A histidine sits just ahead of the two glycines that end ubiquitin-related modifier 1, offering a binder both a ring to lean against and nitrogens for hydrogen bonding. That tail and the neighbouring beta sheet formed the site for this series of antibody Fv variants. Every structure and binding outcome here came from prediction, and none was measured.

The target sequence: MSITVDVEFSGGLELIMKDKVRQATVSLPATADGKPTTVRQVILYVRDNLVADKPQLFSTENTVRPGVLVMINDSDWEVEGENDYQVQDKDKVLFISTMHGG

The starting design: VH: QITLKESGPTLVKPTQTLTLTCTFSGFSVSSKYVLVSWIRQPPGKALEWLASIPTETKKYNNPSLKSRLTVTKDTSKNQVVLTMTNMDPVDTATYYCARADLSDYPGPTFEIWGQGTLVTVSS VL: DIQMTQSPSSLSTSVGDRVTITCRASQDIDSAVAWYQQKPGKAPKLLIYAADNLQSGVASRFSGSGSGTDFTFTISSLQPEDVATYFCQQGEDYPITFGQGTKLEIK

Antibody residues carry HC or LC, for heavy or light chain, and unprefixed residues belong to the target. Numbering runs sequentially along each chain.

In trial 1, HC Tyr60Ser with HC Gly107Lys sank predicted affinity far below the start. The tyrosine had hydrogen-bonded to the backbone of Pro66, while the glycine lay lightly against Thr98, Met99 and His100. The variant could not be placed reliably on the target, so its contacts were unknown.

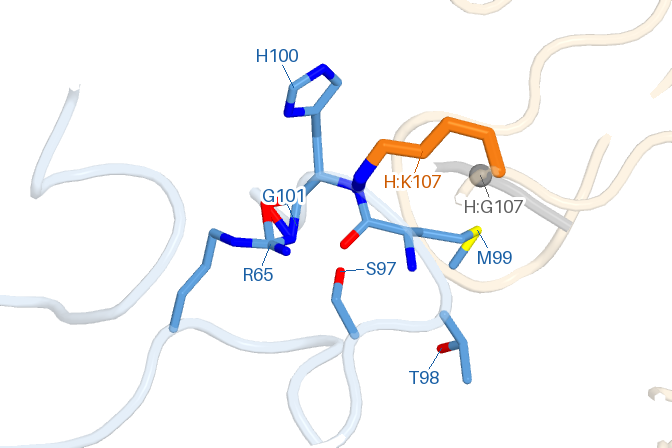
HC Gly107Lys near Thr98, Met99 and His100, with the old side chain in gray, the new one in orange and target residues in blue. Dashes in these pictures mark polar contacts in a single prediction; only those that persist from model to model count as bonds in the text.

Once trial 2 introduced HC Leu102Asp and HC Tyr105Arg, the modelled interaction weakened sharply. The leucine had rested on Ile96 and Thr98, its backbone bonding to Ser10 and Gly11, whereas the tyrosine only grazed the target. Again no dependable structure emerged, though a charged aspartate would plausibly suit the greasy Ile96 poorly.

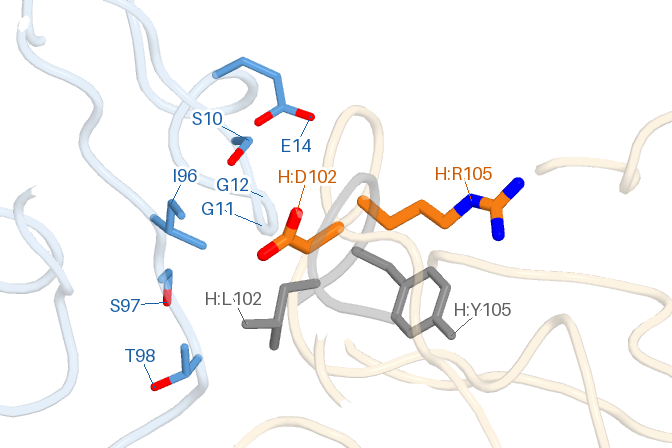
HC Leu102Asp and HC Tyr105Arg, with Ser10, Gly11, Ile96 and Thr98.

In trial 3, HC Leu35Met and LC Ile96Ser made for a better predicted binder, and both were carried forward. Methionine reached Thr98, where leucine had made no lasting contact, while serine largely withdrew from Met99. HC Gly107 also gained a backbone hydrogen bond with His100. The pair may have reshaped the space around the tail, but neither mutation was tested alone.

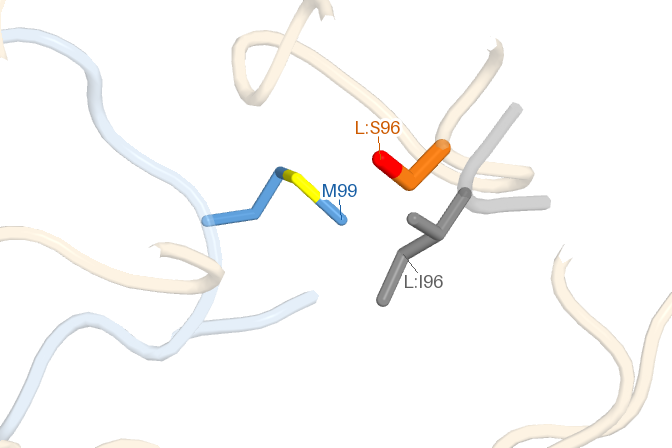
LC Ile96Ser beside Met99.

Trial 4, HC Lys58His with LC Asp93Tyr, diminished computed affinity relative to the best design so far. Histidine stayed against Leu69 but traded the lysine's salt bridge with Glu78 for a hydrogen bond and packing. The tyrosine reached His100, while HC Met35 and HC Pro54 left Thr98. The lost charge may have contributed, and the pair was dropped.

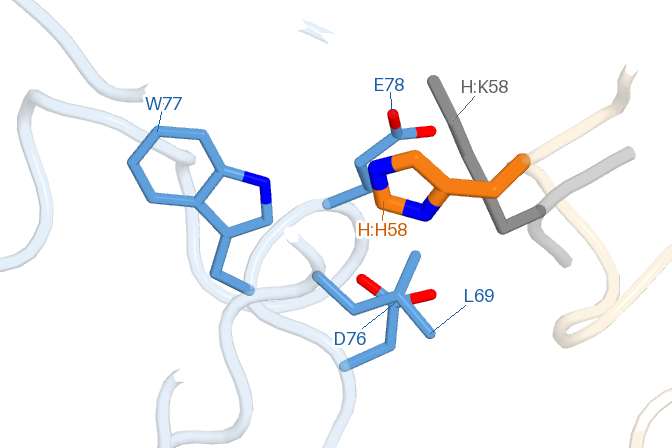
HC Lys58His with Leu69, Asp76 and Glu78.

For LC Ser31Tyr in trial 5, the predicted verdict was beneficial, and the mutation was kept. Serine had only skimmed Gly101 and Gly102, but tyrosine settled against His100, which neighbouring LC Asp30 now engaged too. An aromatic ring probably gave the histidine a broader surface to rest on.

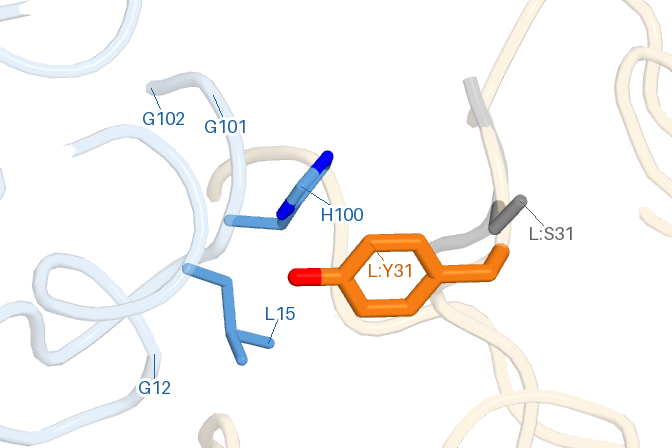
LC Ser31Tyr with His100, Gly101 and Gly102.

HC Pro108Ala and LC Glu92Tyr together reinforced the modelled interaction in trial 6, and both were kept. Alanine preserved the contact with Met99 and added a backbone hydrogen bond with Thr98, plausibly through the amide hydrogen that proline lacks. Tyrosine retained the glutamate's backbone bonds to Gly101 and Gly102 while spreading against Leu57, His100 and Gly101. Either could explain the gain, which came despite HC Lys58 losing its salt bridge.

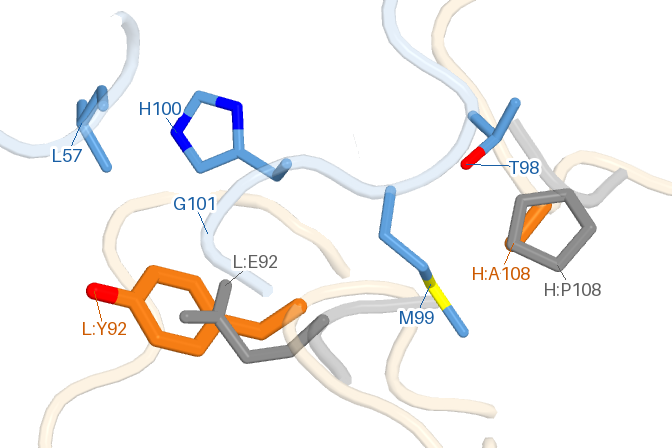
LC Glu92Tyr and HC Pro108Ala, with Leu57, Thr98, Met99 and His100.

In trial 7, the LC Tyr94Ala variant's predicted affinity fell below that of the best design so far. Alanine still touched Met99 and gained a backbone bond with His100, but the hydrogen bond to Thr98 disappeared. The new contacts apparently could not replace the tyrosine's ring and hydroxyl.

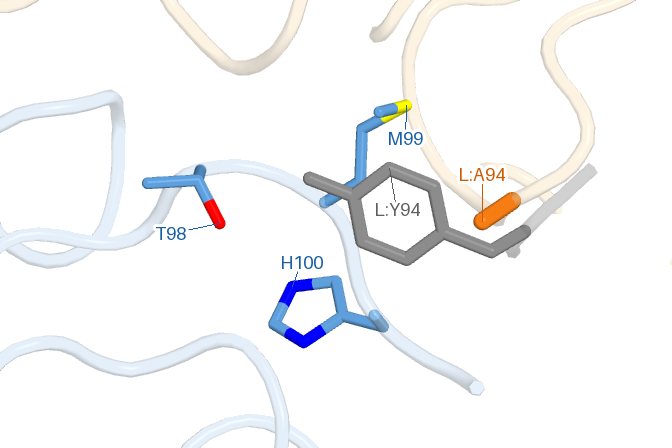
LC Tyr94Ala with Thr98, Met99 and His100.

Once HC Tyr60His went in for trial 8, the computed interaction weakened. Tyrosine had spanned two contacts, lying on Thr98 and bonding to the Pro66 backbone. Histidine merely brushed Thr98, and was probably too short to do both jobs.

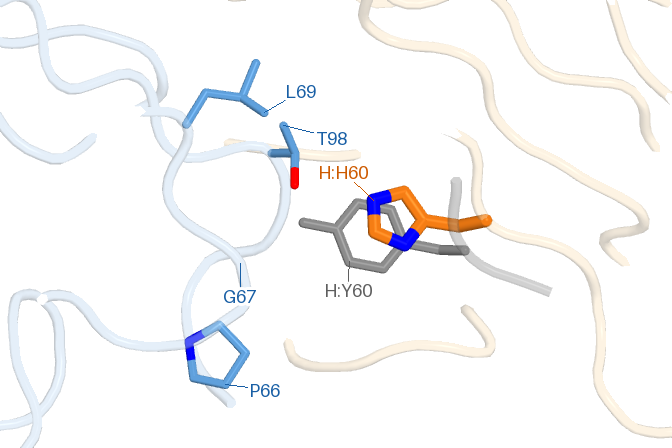
HC Tyr60His with Pro66, Gly67, Leu69 and Thr98.

In trial 9, HC Tyr33Leu and HC Gly107His made for a much worse predicted binder. The tyrosine had covered Ser10, Leu94 and Ile96 on the sheet, of which leucine reached only Ile96. Histidine lost the glycine's backbone bond with Gly11 and made only glancing contacts. Either loss could have mattered.

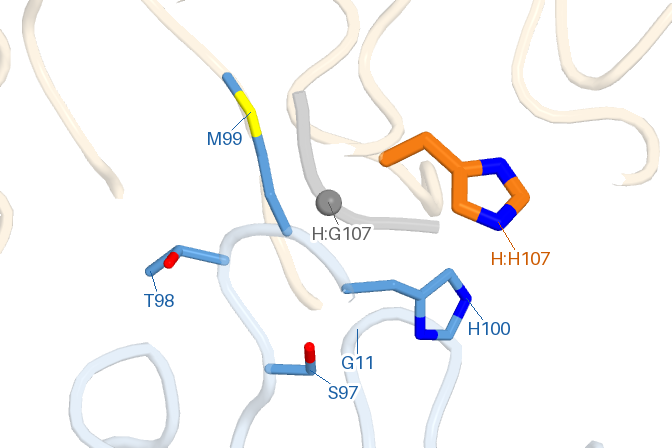
HC Gly107His with Gly11, Thr98 and His100.

Trial 10 combined HC Ser103Tyr with the reversion LC Tyr31Ser, and expected affinity was roughly retained. The new tyrosine lay against Arg22 and made a backbone hydrogen bond to it, where serine had scarcely reached. The reversion gave up packing on His100. A gain may have offset a loss, and the best design so far stood.

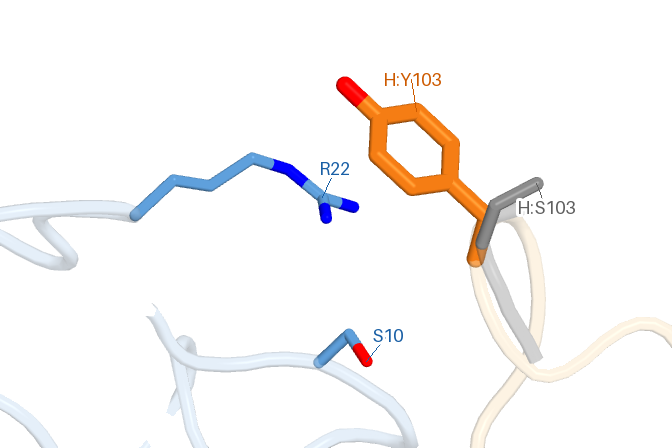
HC Ser103Tyr with Ser10 and Arg22.

The computed verdict on HC Ala108Gly, in trial 11, was inconsequential, so alanine stayed. Glycine lost the contact with Met99 but kept the backbone bond with Thr98, suggesting that the backbone mattered more here than the methyl group.

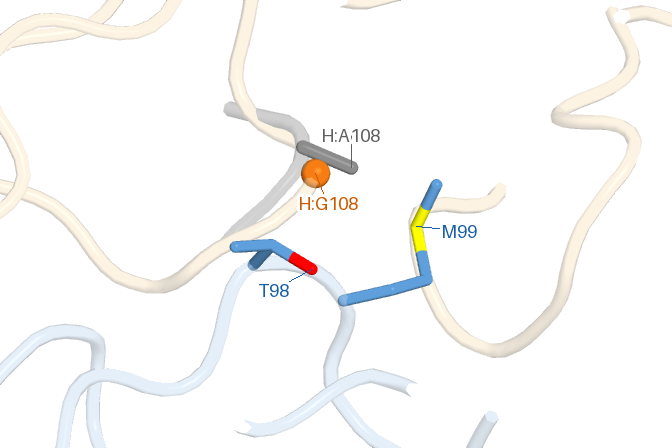
HC Ala108Gly with Thr98 and Met99.

In trial 12, HC Tyr33Trp and HC Pro106Ala severely undermined the predicted interaction. Tryptophan covered the same sheet residues as tyrosine, and alanine, like proline, hardly met the target. HC Gly107 lost its bond with Gly11, perhaps because the loop loosened without proline, but the contacts did not readily explain so large a drop.

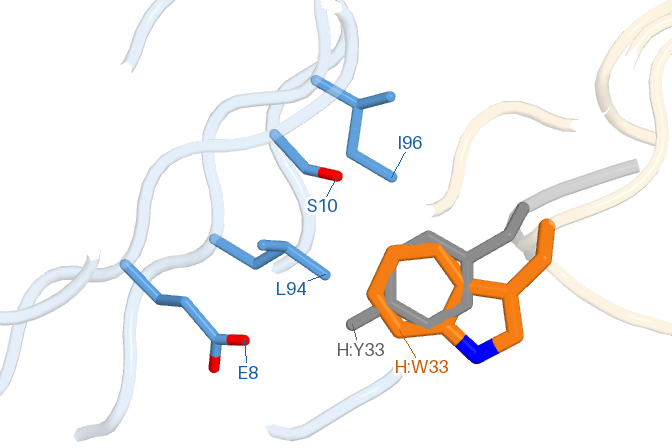
HC Tyr33Trp with Glu8, Ser10, Leu94 and Ile96.

With HC Lys58Phe in trial 13, modelled affinity sank below that of the best design so far. Both side chains rested on Leu69, though elsewhere HC Tyr60 left Thr98 and LC Tyr92 lost its bond with Gly102. Even without a steady salt bridge, lysine may have better suited the acidic surroundings of Asp76 and Glu78.

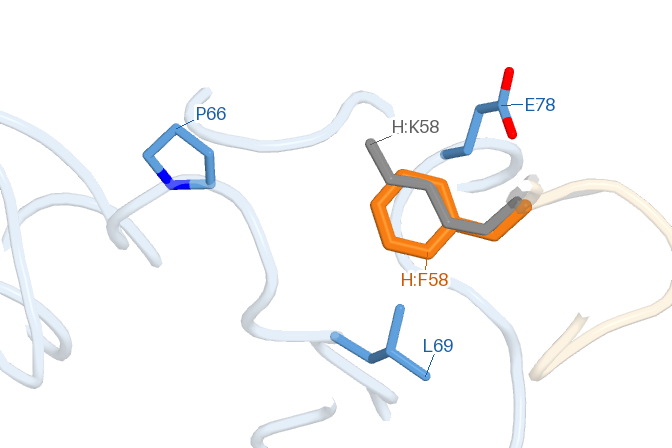
HC Lys58Phe with Pro66, Leu69 and Glu78.

Once trial 14 introduced HC Gly107Leu, the predicted interaction weakened greatly. Leucine kept the backbone bond with Gly11 and pressed against His100, but LC Asp30 lost its hold on that histidine. A bulky side chain here may have nudged the tail aside, or strained a loop shape that glycine adopts easily.

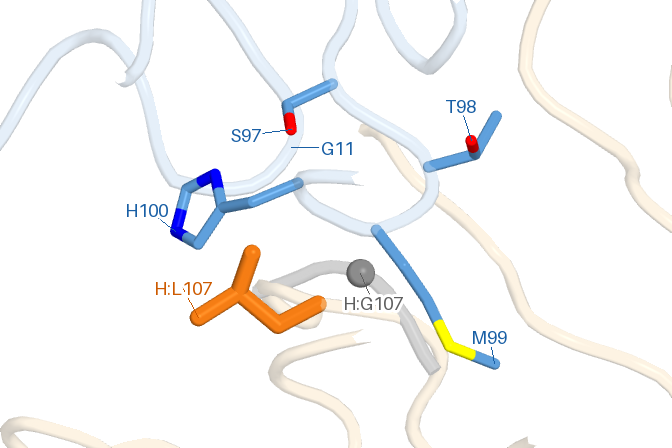
HC Gly107Leu with Gly11, Met99 and His100.

In trial 15, HC Tyr33Asn and HC Thr55Leu made for a far worse binder in the predictions. Asparagine hydrogen-bonded to Ser10 but abandoned Leu94 and Ile96. Leucine met Leu69, Met71 and Asp76, where threonine had made little contact. Uncovering the hydrophobic patch was a plausible cause, although the two effects could not be separated.

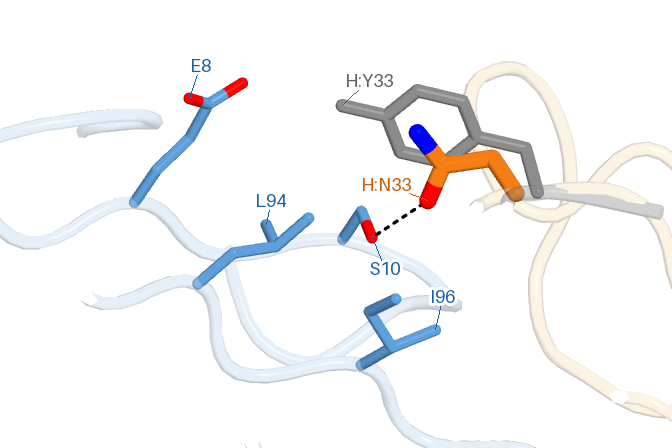
HC Tyr33Asn with Ser10, Leu94 and Ile96.

The best design overall came from trial 6 and was predicted to bind far better than the start. It carried HC Leu35Met, HC Pro108Ala, LC Ser31Tyr, LC Glu92Tyr and LC Ile96Ser.

Its sequence: VH: QITLKESGPTLVKPTQTLTLTCTFSGFSVSSKYVMVSWIRQPPGKALEWLASIPTETKKYNNPSLKSRLTVTKDTSKNQVVLTMTNMDPVDTATYYCARADLSDYPGATFEIWGQGTLVTVSS VL: DIQMTQSPSSLSTSVGDRVTITCRASQDIDYAVAWYQQKPGKAPKLLIYAADNLQSGVASRFSGSGSGTDFTFTISSLQPEDVATYFCQQGYDYPSTFGQGTKLEIK

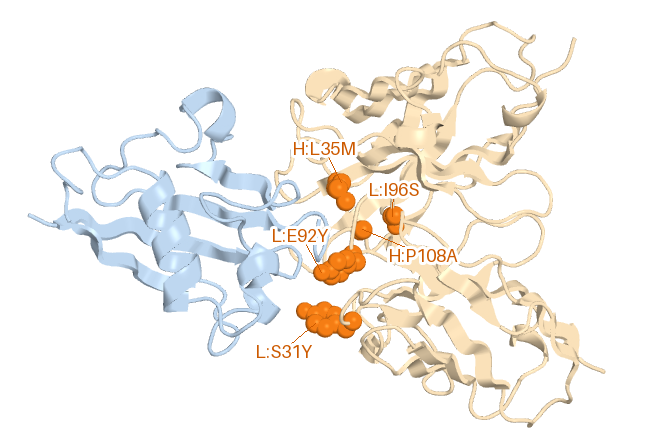
The whole final complex, with the target in pale blue, the binder in pale orange and side chains that differ from the start as orange spheres.

The predictions favored a binder that enclosed the target's tail with aromatic rings and backbone hydrogen bonds. That meant LC Tyr31 and LC Tyr92 around His100, LC Tyr94 at Thr98 and Met99, and HC Tyr60 reaching from Thr98 to Pro66. The heavy-chain loop beside the tail did best with small residues: glycine at HC 107, and alanine or glycine at HC 108. Support for HC Met35, LC Ser96, LC Tyr92 and the removal of HC Pro108 came only from paired mutations.

On the sheet, the favored arrangement kept HC Tyr33 and HC Leu102 over the hydrophobic surface around Ile96, though neither was varied alone, and positively charged HC Lys58 near Glu78. The predictions argued against shortening HC Tyr60 or LC Tyr94, against replacing that lysine with a ring, and most strongly against adding bulk at HC Gly107, even when it brought a new contact.